Designing a minibinder for a TIGR01244 family phosphatase

The target is a TIGR01244 family phosphatase from Pseudomonadota.

Target sequence: MSEKPDETQWKAVTDDFAVMGQLQPGDIDALAAAGFGAIICNRPDGEAPDEPQFDAIGEAARNAGLQARYIPVSNQVGLTPENVADMKAALAELPKPVLAYCRSGARSAKLYEAAQG

Starting minibinder: SARAFFEAGYEYTPNELQAAIAREYQRLVKAGDLDGAEAFLRRLLKRYAGDPFIVDMLQTYLDHLKAKKAQQ

A model of the two together, with the target as the first chain:
């Protein structure tokens, strides 16, 4: 049995998909407890000089029993056929519900919408 | 590794380069080598002067480093 809390940290887009701003490795246990099965990182490694890169988030996810995927979306380039296709594949494969993040969640939501069409 | 990337002069995608720069920068800052971090970023500014995406990112990193030095 899982239940996702309705908090300002993440925003549910559907029952199976939510978005959030930047994660820290220490956030992952709470996301697992909230019932998420997978994390998608949409923030390119190195976009911010002082934030964890995906390998740290992925390791924390693995340790907590979640799957993780890296599908970077840069603000300069935006959505591409490649990252839309990668998102479609990830959403078909990953255990639900899925949490995706970038700096604020906005790119993650936009990529999700593009992956639906 | 980030260090091998910069010494070998290997061609990377912008995302790969950004990630490698971040890894080396973070390593130097964590080691307390802020002068080394600055030298690293400025060498890359010369090397990638023709790439506005990389220049903008390197300037963001230099601004972050300036703030860290000011608080030491």
């Amino acid at each position: 049995m899982s239940e996702k809390p309705d908090e300002t940290q993440w925003k549910a887009v559907t029952d199976d998909f939510a978005v959030m701003g930047q994660l820290q490795p220490g956030d992952i246990d709470a996301l697992a407890a909230a019932g998420f099965g997978a994390i998608i990182c949409n923030r390119p490694d190195g976009e911010a000089p002082d934030e964890p890169q995906f390998d740290a988030i992925g390791e924390a996810a693995r340790n907590a029993g979640l799957q993780a995927r890296y599908i970077p979306v840069s603000n300069q380039v935006g959505l591409t056929p490649e990252n839309v296709a990668d998102m479609k594949a990830a959403l078909a494969e990953l255990p639900k519900p899925v949490l995706a993040y970038c700096r604020s969640g906005a790119r993650s939501a936009k990529l999700y919408e593009a992956a639906q069409g | 590794s980030a260090r091998a990337f910069f010494e070998a002069g290997y061609e990377y995608t912008p995302n790969e380069l950004q990630a490698a720069i971040a890894r080396e920068y973070q390593r130097l800052v964590k080691a307390g080598d802020l002068d080394g971090a600055e030298a690293f970023l400025r060498r890359l500014l010369k090397r990638y002067a023709g790439d506005p995406f990389i220049v903008d990112m390197l300037q963001t990193y230099l601004d972050h480093l300036k703030a860290k030095k000011a608080q030491q």

All structures and binding effects here come from computation rather than measurement.

The first candidate changes binder alanine 22 to threonine, in helix 2, where the alanine only grazes the target's Gly46 and Gln53. The mutation is predicted to be strongly deleterious, leaving no reliable binding pose. Threonine branches right beside the backbone, so it may crowd the target loop, and it is also less suited to a helix.

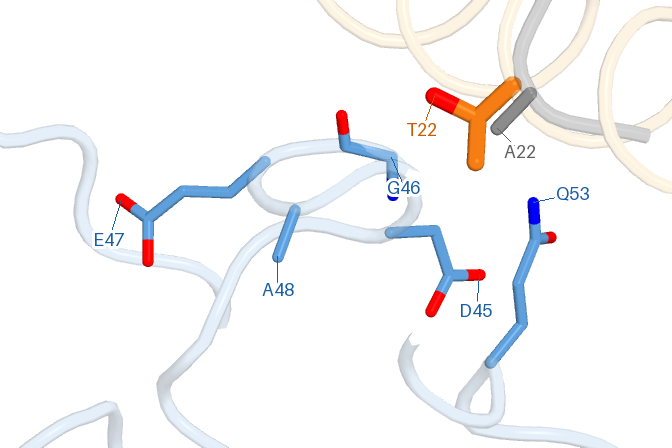
Binder alanine 22 to threonine, overlaid near target Gly46 and Gln53, with the old side chain gray, the new one orange and target residues blue. These views use one predicted model apiece and draw its polar contacts as dashes; the text follows the consensus of the predictions, so the two can differ.

In helix 4, threonine 60 to leucine replaces a residue that only brushes the target's Pro49. The modelled interaction gets stronger. Leu60 packs against that proline, probably because a longer, nonpolar side chain can reach and cover the ring. This becomes the parent sequence, on which the next mutations are made.

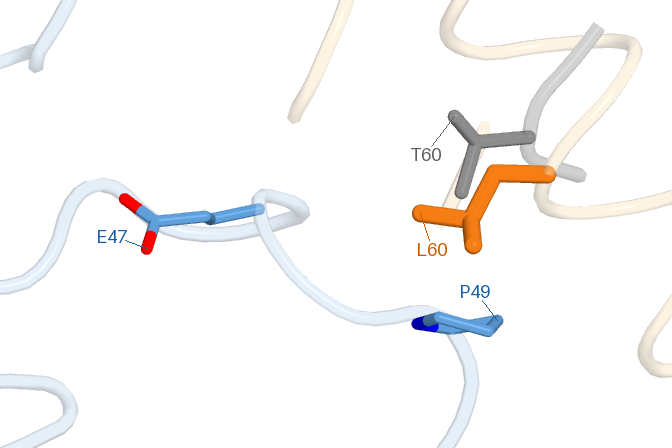
Binder threonine 60 to leucine, beside target Glu47 and Pro49.

The next candidate combines alanine 19 to lysine, tyrosine 25 to methionine, glutamine 26 to tyrosine and leucine 60 to tryptophan. Ala19 rests on target Asp45, Tyr25 and Leu60 lie against target Pro49, and Gln26 hydrogen-bonds to the target backbone at Pro49 and Glu51. The set is predicted to be highly deleterious, and no convincing complex forms. Added bulk may be responsible, though no single mutation can be blamed.

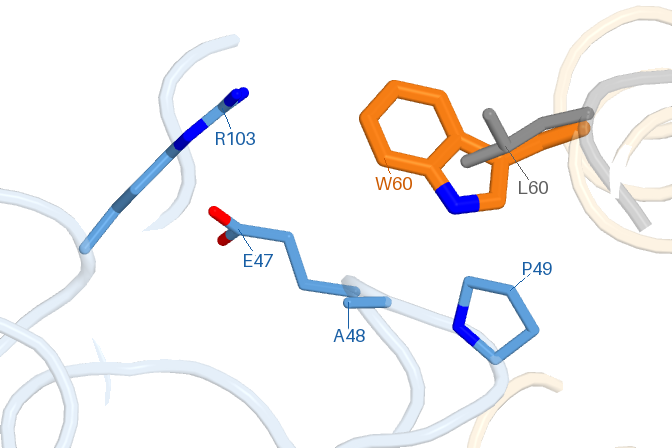
Binder leucine 60 to tryptophan, overlaid near target Ala48 and Pro49.

Another combines glutamine 18 to phenylalanine, alanine 19 to valine, tyrosine 25 to isoleucine and tyrosine 61 to isoleucine. All sit against the target loop from Asp45 to Pro49, where Gln18 hydrogen-bonds to the backbone of Asp45 and Tyr61 to that of Gly46. The modelled interaction gets much weaker, with no dependable pose. These nonpolar side chains cannot make such bonds, which may leave the target's backbone without partners.

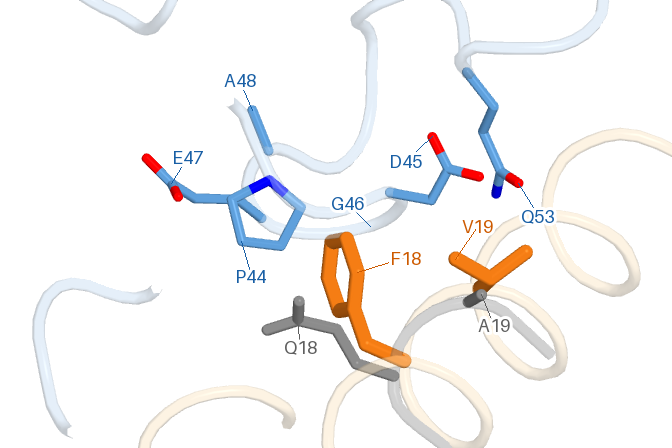
Binder glutamine 18 to phenylalanine and alanine 19 to valine, overlaid near target Asp45 and Gly46.

Next come glutamine 18 to asparagine, alanine 19 to glycine, phenylalanine 53 to lysine and tyrosine 61 to phenylalanine. The binder's Phe53 leans on target Gln76, while the others hold the target's Asp45 to Pro49 stretch. Together they are predicted to be very deleterious, and the binder's placement becomes uncertain. Even modest swaps remove something: asparagine shortens the reach, glycine loosens a helix and phenylalanine lacks tyrosine's hydroxyl. Any of these could contribute.

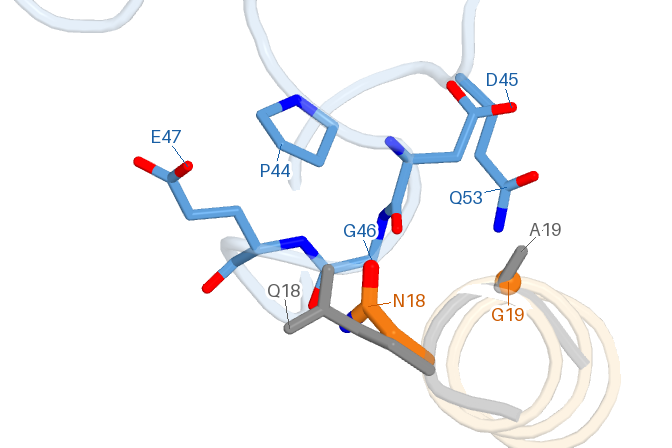
Binder glutamine 18 to asparagine and alanine 19 to glycine, overlaid near target Asp45 and Gly46.

Alanine 22 to glutamine revisits the residue in light contact with target Gly46 and Gln53. This mutation is predicted to be beneficial. Gln22 hydrogen-bonds to the target backbone at Gly46, Ala48, Pro49 and Glu51, bonds to target Gln53, and packs against Gly46, Pro49 and Gln53. The binder's Arg23 also gains a hydrogen bond to target Gln53, while its Gln26 gives up the one to Glu51.

Unlike threonine, glutamine is slender near the backbone, which probably lets it slip into the loop with an amide that both donates and accepts hydrogen bonds. Gln22 joins Leu60 in the parent sequence.

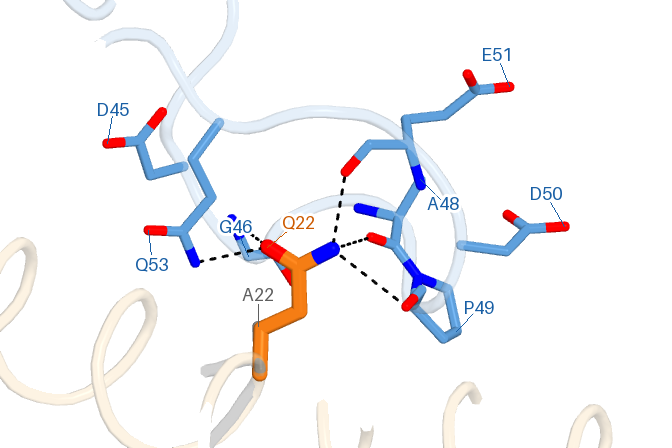
Binder alanine 22 to glutamine, among target Gly46, Ala48, Pro49, Glu51 and Gln53.

The following candidate carries asparagine 15 to leucine, alanine 19 to asparagine, tyrosine 25 to phenylalanine and histidine 64 to valine. Asn15 skims target Asp45 and Pro72, and Ala19 contacts target Asp45 and Gln53. Tyr25 and His64 flank target Pro49, with His64 also reaching Asp50. The modelled interaction weakens sharply, and no trustworthy pose emerges. Crowding at position 19 or lost coverage at 64 could explain it.

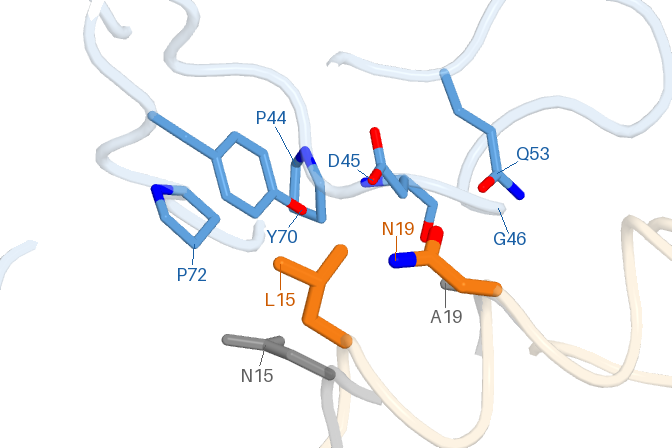
Binder asparagine 15 to leucine and alanine 19 to asparagine, overlaid near target Asp45, Gln53 and Pro72.

Arginine 23 to glutamine is then paired with proline 52 to phenylalanine, leucine 60 to phenylalanine and tyrosine 61 to aspartate. Arg23 bonds to target Gln53, Pro52 grazes target Gln76, Leu60 and Tyr61 cover target Pro49, and Tyr61 bonds to target Gly46. The combination is predicted to be severely deleterious, with no settled binding mode. One suspect is the aspartate, which brings negative charge toward an already acidic target loop.

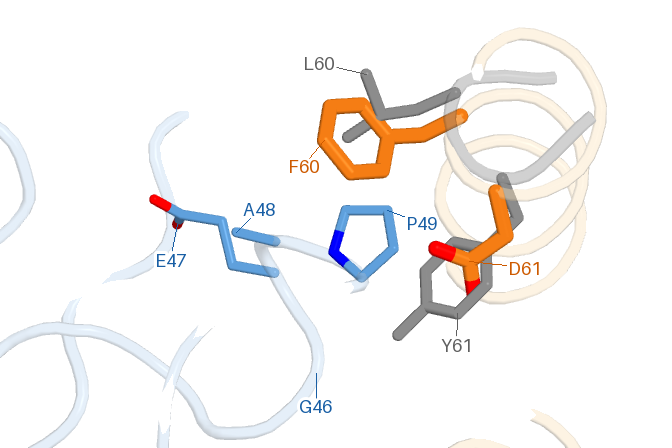
Binder leucine 60 to phenylalanine and tyrosine 61 to aspartate, overlaid near target Gly46, Glu47 and Pro49.

Alanine 19 to isoleucine is tested alone. The alanine packs against target Asp45, and its backbone hydrogen-bonds to target Gln53. The modelled interaction becomes far weaker, and the binder has no well-defined position. Helix 2 seems to lie so close to the target here that a larger side chain cannot fit.

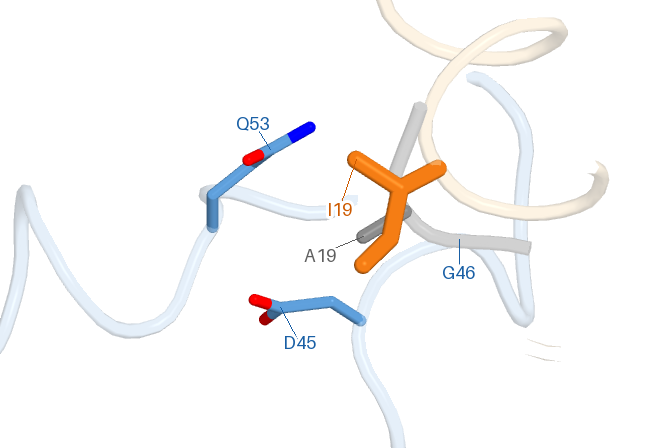
Binder alanine 19 to isoleucine, near target Asp45, Gly46 and Gln53.

The next set is glutamine 18 to asparagine, glutamine 26 to serine, phenylalanine 53 to alanine and leucine 60 to methionine. The glutamines bond to the target backbone at Asp45 and Pro49, respectively, while Phe53 covers target Gln76 and Leu60 covers target Pro49. These mutations are predicted to be strongly deleterious and give no credible pose. Most shorten the side chain, so several contacts may fall out of reach at once.

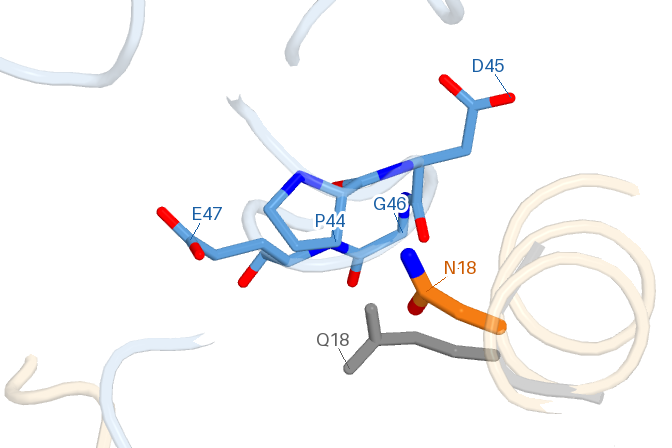
Binder glutamine 18 to asparagine, overlaid near target Asp45 and Gly46.

Arginine 23 to phenylalanine alters the helix 2 residue that hydrogen-bonds to target Gln53. The modelled interaction gets weaker, although the complex holds together. Phe23 makes only glancing contact with that glutamine. The binder's Asn15 now packs on target Pro72 and its Gln18 on target Glu47, but this apparently does not make up for losing a hydrogen-bond donor. The parent keeps Arg23.

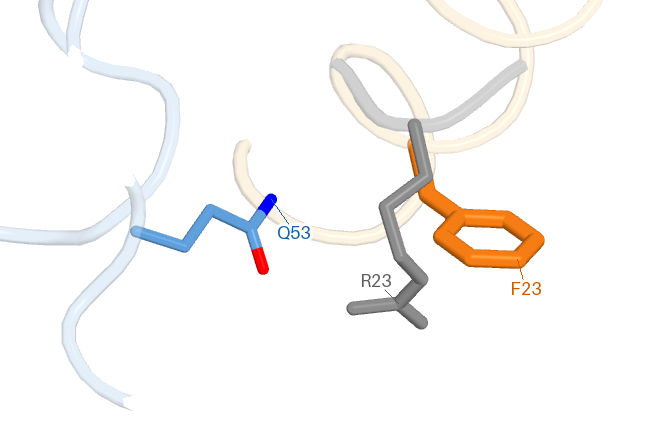
Binder arginine 23 to phenylalanine, beside target Gln53.

Alanine 19 to asparagine, by itself, puts a polar group where the alanine meets target Asp45 and Gln53. It is predicted to be highly deleterious, again without a reliable pose. Since polar asparagine and nonpolar isoleucine fare alike, size is the likelier problem.

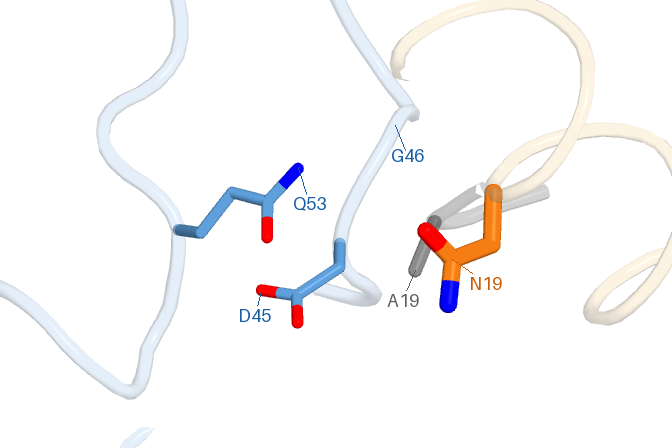
Binder alanine 19 to asparagine, near target Asp45, Gly46 and Gln53.

Tyrosine 61 to valine changes the helix 4 residue that packs against target Pro49 and bonds to the backbone of target Gly46. The modelled interaction weakens greatly, and no clear docking position remains. Valine has neither the ring nor the hydroxyl, so it probably loses both contacts, though their separate contributions are unknown.

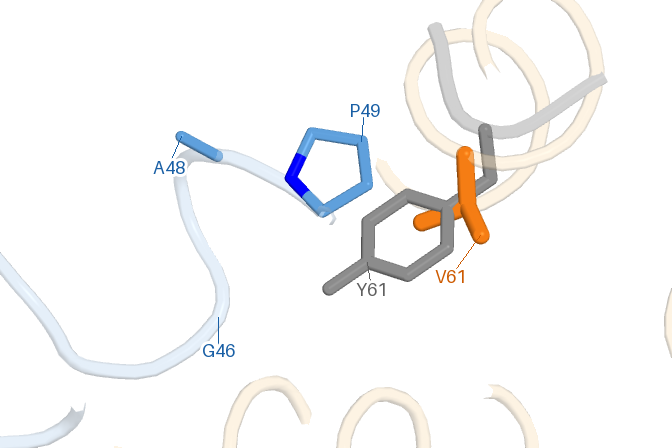
Binder tyrosine 61 to valine, overlaid near target Gly46, Ala48 and Pro49.

Another candidate has glutamine 18 to asparagine, tyrosine 25 to methionine, glutamine 26 to methionine and tyrosine 61 to histidine. Gln18, Gln26 and Tyr61 bond to the target loop's backbone, and both tyrosines press on target Pro49. The group is predicted to be very deleterious, with the pose unresolved. Asparagine and histidine can still hydrogen-bond but may be too short, and methionine is a poor substitute for an amide.

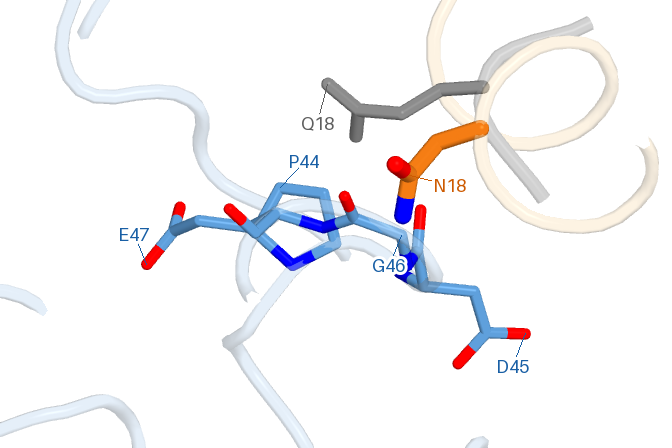
Binder glutamine 18 to asparagine, overlaid near target Pro44, Asp45 and Gly46.

Next are threonine 13 to serine, asparagine 15 to isoleucine, methionine 57 to glutamine and histidine 64 to tyrosine. Thr13, in a binder loop, has no lasting target contact. Asn15 brushes target Asp45 and Pro72, Met57 brushes target Gly46, and His64 packs against target Pro49 and Asp50. This combination is predicted to be beneficial.

Ser13 stays clear of the target, Ile15 adds a faint contact with target Tyr70, and Gln57 still only skims target Gly46. Tyr64 keeps the histidine's partners, and the binder's Tyr61 regains packing against target Ala48. A larger ring at 64 may cover the proline better, but the contacts change too little to explain the gain or credit one mutation. All four enter the parent sequence.

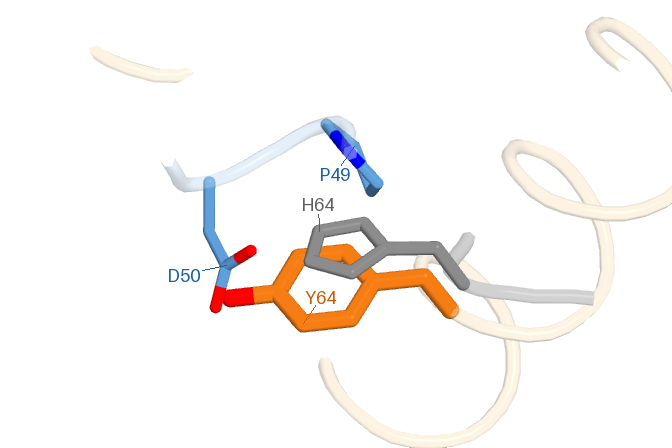
Binder histidine 64 to tyrosine, beside target Pro49 and Asp50.

From there, a candidate makes isoleucine 15 to serine, phenylalanine 53 to tryptophan, glutamine 57 to arginine and tyrosine 61 to glutamate. Ile15 and Gln57 touch the target lightly, Phe53 rests on target Gln76, and Tyr61 holds target Gly46, Ala48 and Pro49. The modelled interaction gets much weaker, with no believable pose. Losing Tyr61 may be enough, given the valine result, although the bulkier residues at 53 and 57 could also interfere.

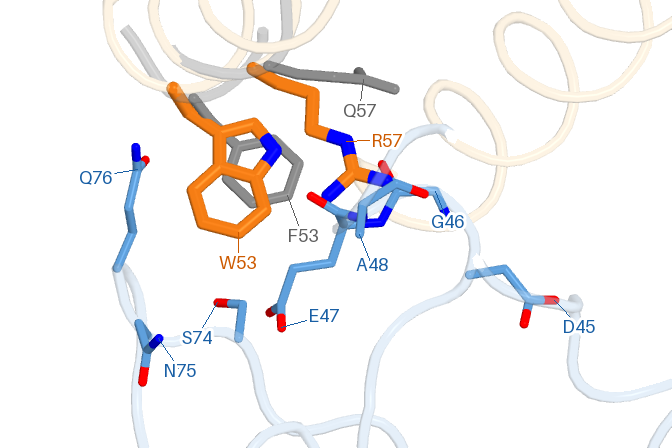
Binder phenylalanine 53 to tryptophan and glutamine 57 to arginine, overlaid near target Gly46 and Gln76.

Glutamine 26 to tyrosine, on its own, replaces the amide bonded to the backbone of target Pro49. The mutation is predicted to be severely deleterious. The binder shifts, and Tyr26 packs against target Pro97 instead. Binder Gln22 loses its bond to target Gly46, and binder Tyr64 loses contact with target Asp50. The ring probably cannot fit where the amide did, so the parent keeps Gln26.

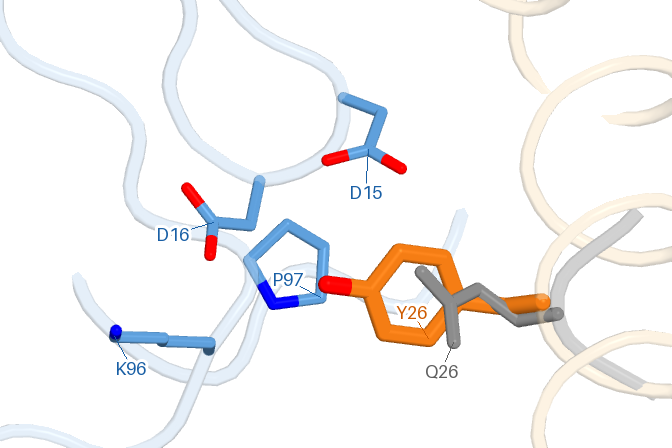
Binder glutamine 26 to tyrosine, with the parent overlaid on the new pose near target Asp15, Asp16, Lys96 and Pro97.

The best design carries threonine 13 to serine, asparagine 15 to isoleucine, alanine 22 to glutamine, methionine 57 to glutamine, threonine 60 to leucine and histidine 64 to tyrosine. Its modelled interaction is far stronger than the starting design's, and its interface is predicted with confidence.

Final sequence: SARAFFEAGYEYSPIELQAAIQREYQRLVKAGDLDGAEAFLRRLLKRYAGDPFIVDQLQLYLDYLKAKKAQQ

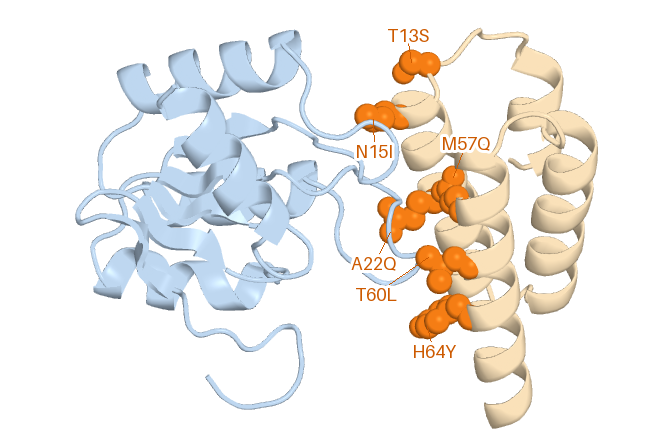
The final complex, with the target pale blue, the binder pale orange and side chains that differ from the start as orange spheres.

For this target, the predictions favor a binder that grips the loop from Asp45 to Gln53, hydrogen-bonding to its backbone and surrounding Pro49. On binder helix 2, that means glutamines at 22 and 26, a small alanine at 19, and a donor such as Arg23 for target Gln53. On helix 4, it means nonpolar Leu60 and the ring and hydroxyl of Tyr61. Binder Gln18 bonds to target Asp45, Tyr25 and Tyr64 flank target Pro49, and Phe53 and Asp56 engage target Gln76, though none of these is tested alone.

The predictions disfavor larger side chains at binder position 19, branched threonine at 22, aromatic rings at 23 or 26, and a short side chain at 61. The gains all come from candidates that build on light contacts while preserving the side chains that already bond to the target's backbone.